# Side-chain substitutions in a minibinder against CopG

The site considered here, on the CopG protein of Aliivibrio, poses a mixed chemical problem. Built largely from loops, it places methionines, cysteines and tyrosines beside charged side chains and exposed backbone. A binder has to cover the nonpolar surface while compensating any polar groups that it takes out of water.

Target sequence: MKNVKKIAFTSLMLISSSAFAATEVTSYKSPYCGCCTEWEQHMKDNGYDVKTEKHEDMSAIKKKLGVDPRLTSCHTAVIDGYVFEGHIPASDIKEFLADPRDYKGLAVPGMPMGSPGMEYGDKKDKYQVVAFKENGKLALFNTHN

Starting binder, a helical protein of 63 residues: PLKPRELEVFEKYEDDFIEIYESFSKNGDYEPIMDKFKDVLENKGPEEAAAFFDLFKRFAKAQ

Computed backbone of the complex, before any changes:
Amino acid sequence: MKNVKKIAFTSLMLISSSAFAATEVTSYKSPYCGCCTEWEQHMKDNGYDVKTEKHEDMSAIKKKLGVDPRLTSCHTAVIDGYVFEGHIPASDIKEFLADPRDYKGLAVPGMPMGSPGMEYGDKKDKYQVVAFKENGKLALFNTHN
Amino acid sequence: PLKPRELEVFEKYEDDFIEIYESFSKNGDYEPIMDKFKDVLENKGPEEAAAFFDLFKRFAKAQ
């Protein structure tokens, strides 16, 4: 009377850990820029997948990508269609990408000492991270040091 | 060995590198490197300033 075969339905929930691909950074730089390479490493250390493109004429790249001439630095990066000019901390990029609103991107104008990739000794400049729009409007995004 | 463009930048700034390094090594003074870097950035642009800074660090390491 009653042989119930225990089909152990071991529901093998294959927890497929979908390994999400790291967010890709396309970094445009001069072949001669060591500090750009150090910034690229800062981005890798913060979980980004960095693809480097070397260009002798960076002004053409910046014009094509719509970098505001007031905000130029040594390199330009693109992430998810947004433009990032210069030695921007990865923490600010992460914050921006979480809520970009209608901004085109961020910039750190020039190459402030102590920004990511511009470290030399203990000296640090105070510097600003600026958000910019296609129409030329600027906003203060963050201040460091 | 330096690439041709790197050699051009090194030769342009070699005397500045020597002076800046002597001030830093003797007195711990960062102002000469920062002042010259900002001057190059303002007058020659970010690409030459980046090359200047990279070459100075390589010069300083070789001393």
């Amino acid at each position: 009377m009653k042989n119930v075969k225990k089909i152990a339905f071991t529901s093998l929930m294959l927890i497929s850990s979908s390994a999400f691909a790291a967010t890709e950074v396309t970094s445009y730089k001069s072949p001669y820029c060591g500090c750009c390479t150090e910034w690229e490493q800062h981005m890798k250390d913060n979980g980004y997948d960095v693809k480097t493109e070397k260009h002798e004429d960076m002004s053409a790249i910046k014009k094509k990508l719509g970098v505001d001439p007031r905000l130029t630095s040594c390199h330009t990066a693109v992430i998810d269609g947004y433009v990032f000019e210069g030695h921007i901390p990865a923490s600010d990029i992460k914050e921006f990408l979480a809520d970009p609103r209608d901004y085109k991107g961020l910039a750190v104008p020039g190459m402030p000492m102590g920004s990511p990739g511009m470290e030399y000794g203990d000296k640090k400049d105070k510097y600003q991270v600026v958000a910019f729009k296609e129409n030329g409007k600027l906003a203060l995004f963050n201040t460091h040091n | 060995p330096l690439k041709p463009r790197e050699l051009e930048v090194f030769e342009k700034y070699e005397d500045d590198f020597i002076e800046i390094y002597e001030s830093f090594s003797k007195n711990g003074d960062y102002e000469p490197i920062m002042d010259k870097f900002k001057d190059v950035l303002e007058n020659k642009g970010p690409e030459e300033a980046a090359a200047f800074f990279d070459l100075f660090k390589r010069f300083a390491k070789a001393q």

All structures and outcomes here are computed, not measured: each effect comes from comparing predicted interfaces. Every variant carries one binder substitution and is ranked against the reference, the best design up to that point. The starting binder is the first reference, and only a variant that ranks better replaces it.

## F to V at position 56

Valine replaces F56, which projects from the binder's third helix onto target Y120. The variant ranks worse. No reliable arrangement of the complex is predicted, so its contacts are unknown, but valine may be too short to reach the tyrosine.

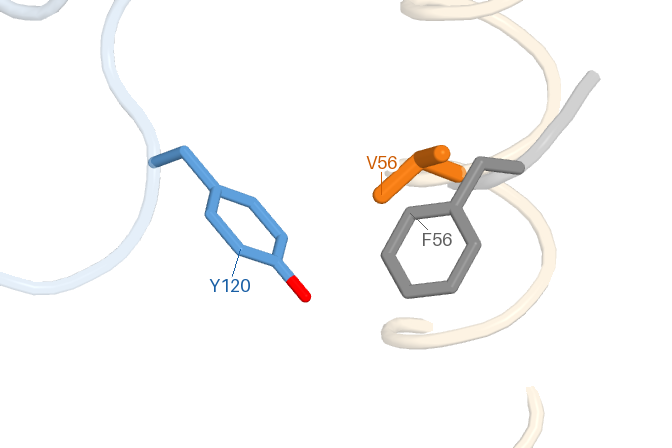
F to V at position 56 near target Y120, with the old side chain in gray, the new one in orange and the target in blue. Here and below, any dashes link polar atoms that lie close in one sampled model; a bond that most other predictions lack is treated as absent in the text.

## K to S at position 57

Binder K57, which forms a salt bridge with target E38 and lies against target Y120, becomes serine. This ranks worse, and the binder's placement is uncertain. Serine has neither lysine's charge nor its long hydrocarbon stem, so it probably gives up both interactions.

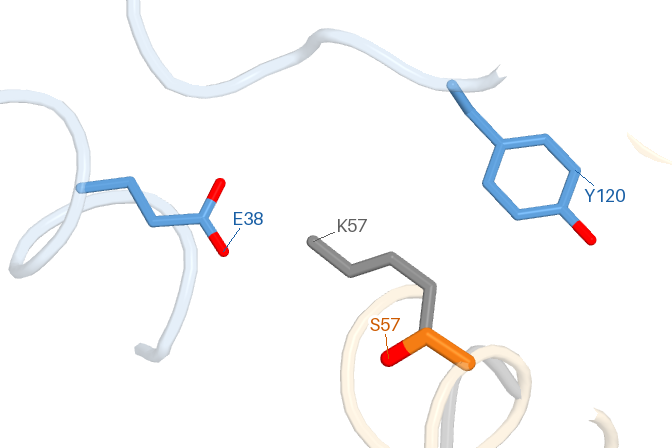
K to S at position 57, overlaid on the reference pose, with target E38 and Y120.

## F to Y at position 37

In the second helix, binder F37 rests on target M111 and M118. Changing it to tyrosine gives a variant that ranks worse. The prediction settles on no dependable pose; a plausible cause is that the added hydroxyl finds neither room nor a good partner among the methionines.

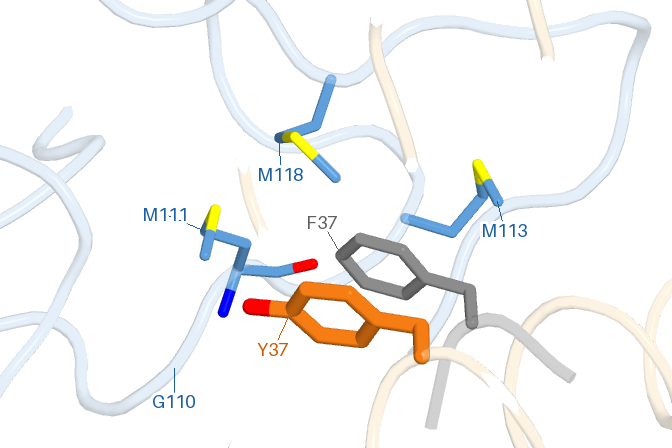
F to Y at position 37, with target G110, M111, M113 and M118.

## A to M at position 51

Methionine takes the place of binder A51, a third-helix residue that only grazes target Y32. The variant ranks better and becomes the reference. M51 now packs against that tyrosine, suggesting that its long, flexible side chain closes a gap left by alanine.

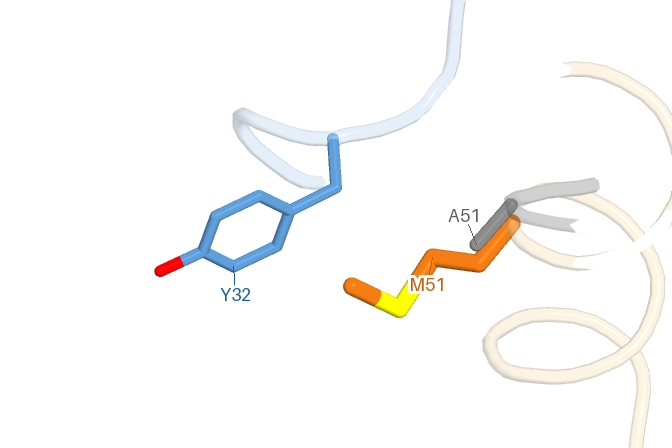
A to M at position 51, beside target Y32.

## F to Y at position 53

Binder F53, seated against target M113, M118 and Y120, is changed to tyrosine. The result ranks worse. Y53 keeps the methionine contacts, reaches target C35 and hydrogen-bonds to the backbone of target E119, but both it and binder K57 lose their packing on target Y120. Satisfying the hydroxyl may cost more in packing than the bond returns.

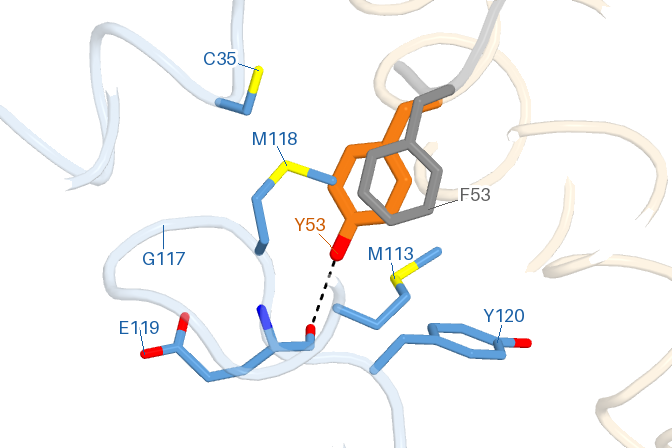
F to Y at position 53, among target C35, M113, M118, E119 and Y120.

## M to F at position 51

Phenylalanine replaces binder M51, which leans on target Y32. This variant ranks worse, so methionine stays. F51 still meets the tyrosine, and binder E31 gains a salt bridge with target K123, leaving the decline unexplained by contacts. A rigid ring may simply adapt less well here.

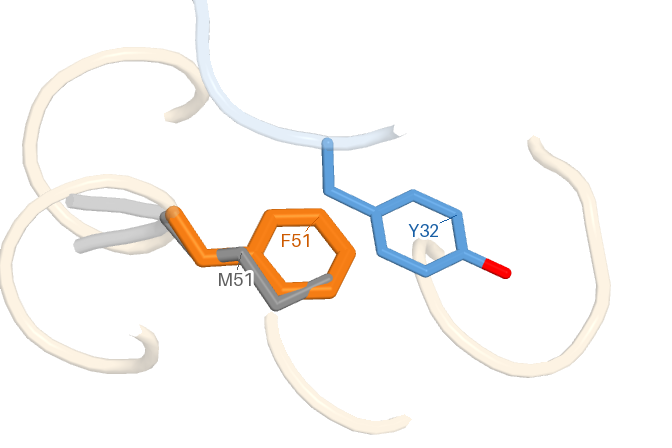
M to F at position 51, next to target Y32.

## Y to H at position 30

Y30, in the binder's second helix, covers target Y120, G121 and K123 and hydrogen-bonds to the backbone of target D122. With histidine here, the design ranks far worse. H30 retains target Y120 and K123 but loses G121 and the hydrogen bond, probably because it is shorter. Elsewhere, binder I33 meets target Y120, and binder A50 trades target C33 for M111.

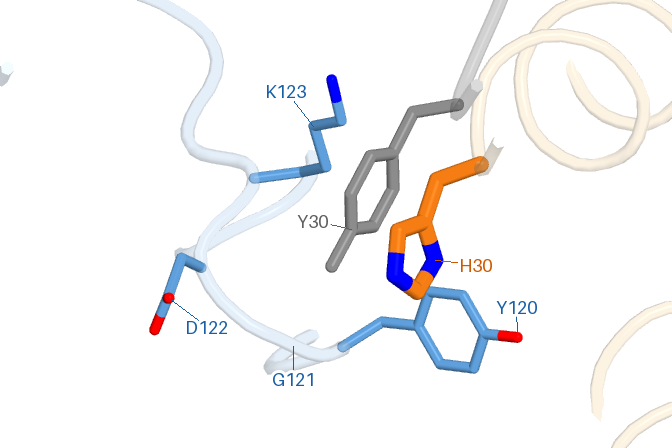
Y to H at position 30, with target Y120, G121, D122 and K123.

## K to Y at position 3

Binder K3, in the loop before the first helix, scarcely reaches target Y32. Substituting tyrosine yields a variant that ranks better, and Y3 joins M51 in the reference. The new ring packs on target Y32, while binder D54 gains contact with target G34. Fuller coverage of the target's tyrosine is the likely benefit.

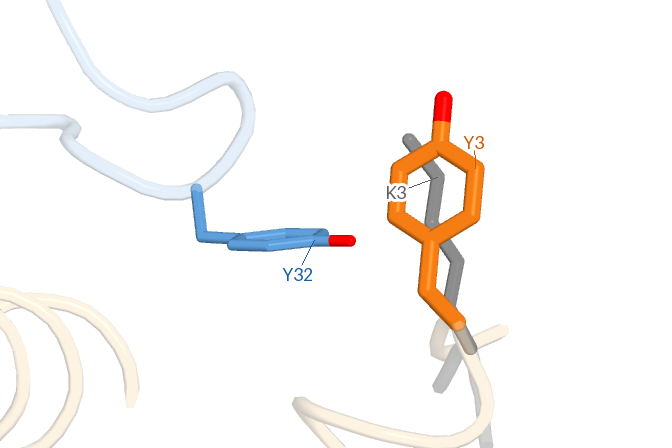
K to Y at position 3, beside target Y32.

## F to W at position 53

Tryptophan replaces binder F53 against target M113, M118 and Y120. The ranking is essentially unchanged, and the reference keeps phenylalanine. W53 touches the same residues. Since a larger ring is tolerated, tyrosine's earlier setback more likely reflects its hydroxyl than its size.

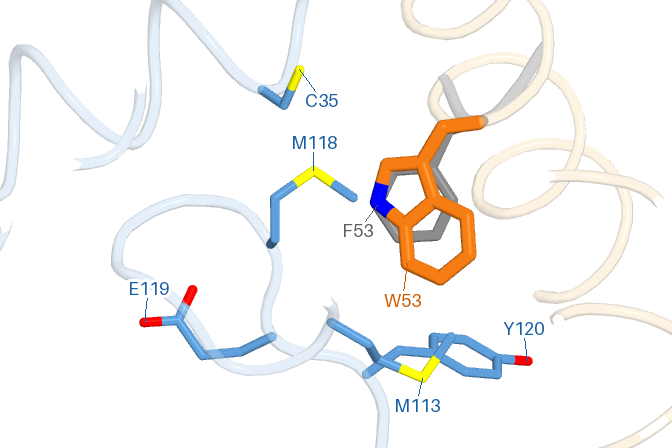
F to W at position 53, with target M113, M118 and Y120.

## A to I at position 50

Binder A50, whose methyl group sits against target C33, becomes isoleucine. The variant ranks far worse, and no trustworthy pose emerges. The third helix probably approaches the target too closely here to admit a branched side chain.

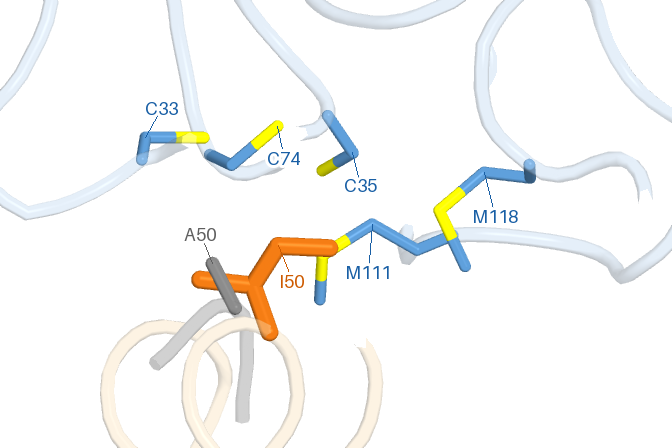
A to I at position 50, among target C33, C35, C74, M111 and M118.

## A to I at position 49

The neighboring binder residue, A49, makes only glancing contact with target M111. Isoleucine in its place ranks far worse. The binder cannot be positioned with confidence, so crowding is only a conjecture, but a light contact need not mean that there is space to fill.

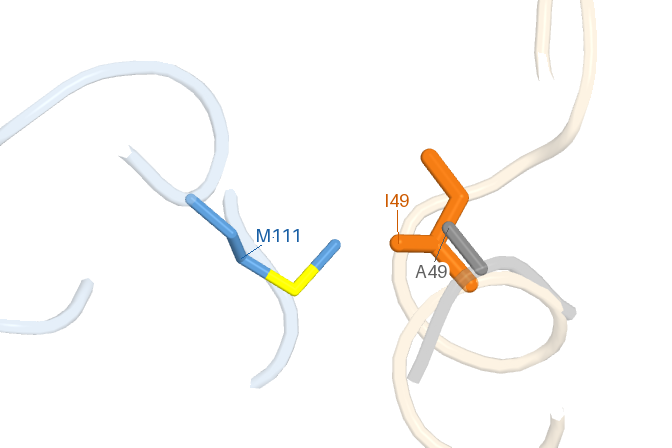
A to I at position 49, overlaid on the reference pose, with target M111.

## P to V at position 46

Valine replaces binder P46, which meets target S73 and C74 from the beginning of the third helix. The two designs rank about equally, so proline remains. V46 keeps those contacts and adds target M111. Among other shifts, binder K38 gains a salt bridge with target D125, while binder F24 leaves target Y120. The gains and losses may cancel.

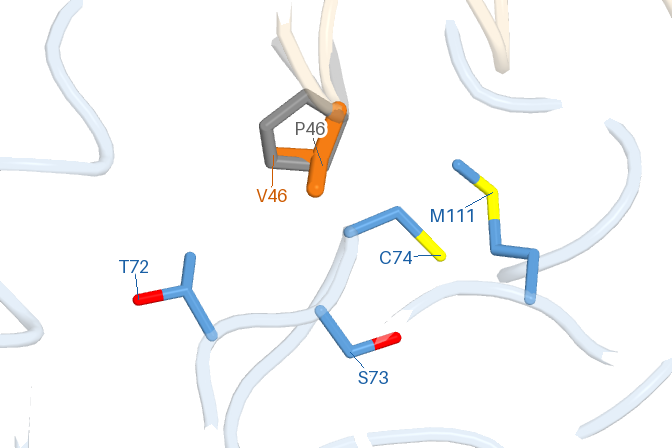
P to V at position 46, with target T72, S73, C74 and M111.

## F to W at position 37

Binder F37, lying on target M111 and M118, is exchanged for tryptophan. This ranks far worse. W37 touches the same methionines, so the contacts offer no explanation. Taken with the tyrosine variant, the result suggests a space closely matched to phenylalanine and unsuited to larger, more polar rings.

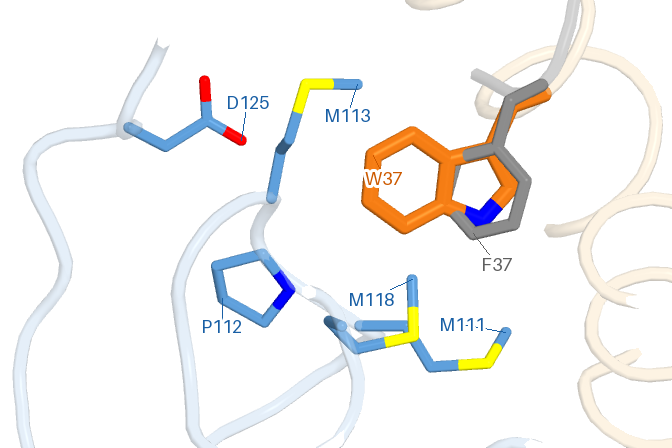
F to W at position 37, with target M111, P112, M113 and M118.

## P to Y at position 46

Tyrosine is substituted for binder P46, next to target S73 and C74. The variant ranks worse. Y46 keeps these neighbors, adds target T72 and M111, and forms hydrogen bonds with T72, including its backbone. Binder E47 gains a hydrogen bond to target S30 but stops packing on target M58, and binder E6 loses target Y32. The large ring may improve its own surroundings at the expense of the wider fit.

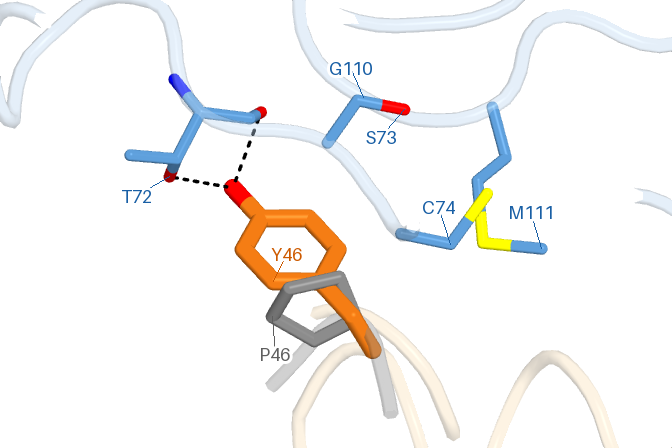
P to Y at position 46, with target T72, S73, C74 and M111.

## D to H at position 54

Binder D54, in the third helix, lies against target G34 and is changed to histidine. The substitution ranks worse. H54 touches the same glycine, so the cause is not evident from contacts; either the extra bulk or the loss of negative charge could matter.

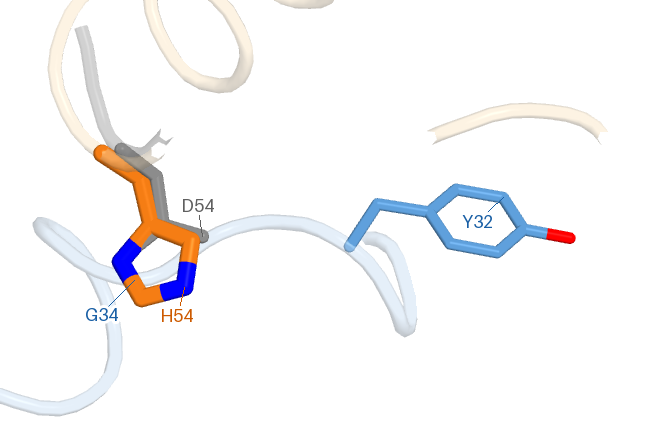
D to H at position 54, near target Y32 and G34.

## M to Y at position 34

Tyrosine replaces binder M34, a second-helix residue that contacts target K123 in the reference. The variant ranks far better and is carried forward. Y34 packs against target M113, Y120 and K123 and hydrogen-bonds to the backbone of the latter two. Binder F37 also gains target M113, although binder F24 loses target Y120 and binder Y30 loses target K123. Tyrosine probably suits this spot because its ring covers nonpolar surface while its hydroxyl finds backbone partners.

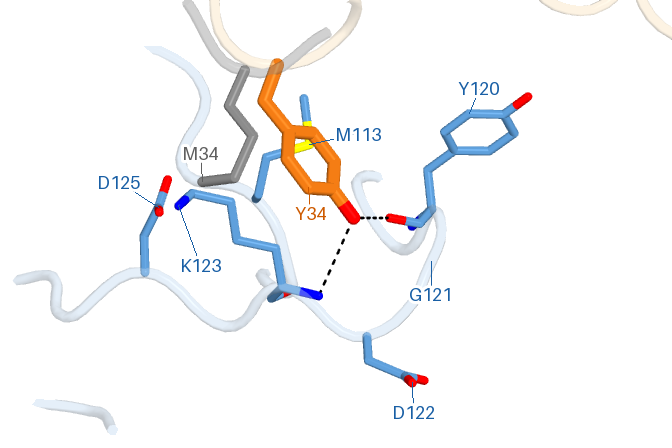
M to Y at position 34, with target M113, Y120, K123 and D125.

## Y to E at position 34

Glutamate replaces binder Y34, which engages target M113, Y120 and K123 through packing and backbone hydrogen bonds. The design ranks worse. E34 packs and forms a salt bridge with target K123, but it lacks the backbone bonds and lies near the like-charged target D125. Binder F24 and Y30 recover some contacts, while binder F37 loses target M113. Repulsion and the missing tyrosine interactions likely outweigh the gains.

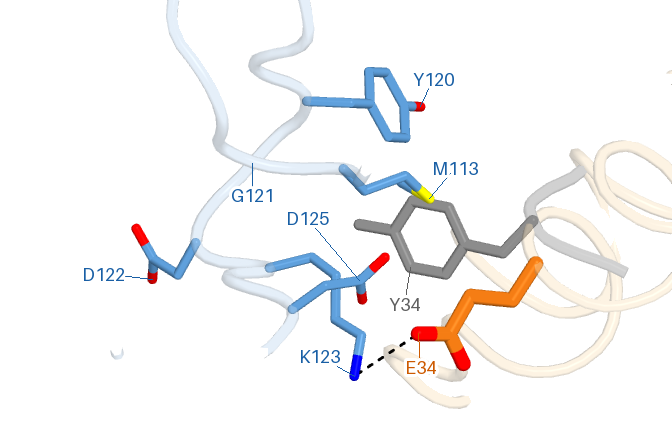
Y to E at position 34, with target M113, Y120, K123 and D125.

## A to I at position 49, with Y34 present

Binder A49, still just brushing target M111, is again changed to isoleucine. As before, the variant ranks far worse and has no reliable pose. The tyrosine at binder position 34 apparently cannot offset whatever the larger side chain disturbs.

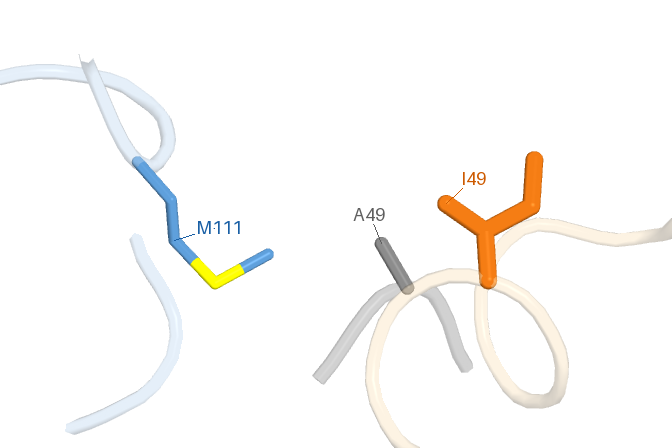
A to I at position 49, near target M111.

## The resulting design

The best design combines K to Y at position 3, M to Y at position 34 and A to M at position 51. It ranks far better than the start, and its interface is predicted with confidence.

Final sequence: PLYPRELEVFEKYEDDFIEIYESFSKNGDYEPIYDKFKDVLENKGPEEAAMFFDLFKRFAKAQ

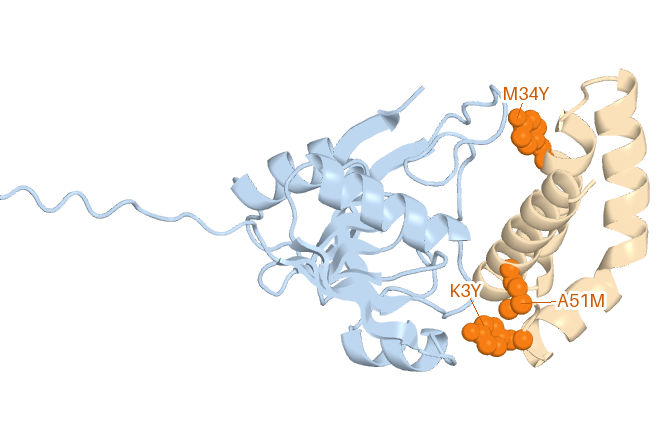
The whole final complex, with the target in pale blue, the binder in pale orange and the side chains that differ from the start as orange spheres.

## What CopG asks of a binder

The predictions favor aromatic side chains against the target loop that carries M111, M113, M118 and Y120. Binder positions 37, 53 and 56 supply this packing. Phenylalanine is the best residue tried at 37 and 56, while 53 accepts either phenylalanine or tryptophan. Tyrosine is favored at binder positions 30 and 34, where it can reach the target's stretch from Y120 to K123, and Y34 in particular joins packing to backbone hydrogen bonding.

Around this center, the predictions favor covering target Y32 with a tyrosine at binder position 3 and a flexible methionine at 51. They also favor keeping binder K57 paired with target E38, and binder D54 against target G34. Binder positions 49 and 50 do best as alanine, and 46 suits a compact residue such as proline or valine.

The binder changes to avoid are branched bulk at 49 and 50, a large ring at 46 or 51, tyrosine at 37 or 53, tryptophan at 37, histidine at 54, an acid at 34, and shorter side chains at 30, 56 and 57. A new hydrogen bond or salt bridge does not by itself improve predicted binding; it appears to help when the overall packing supports it.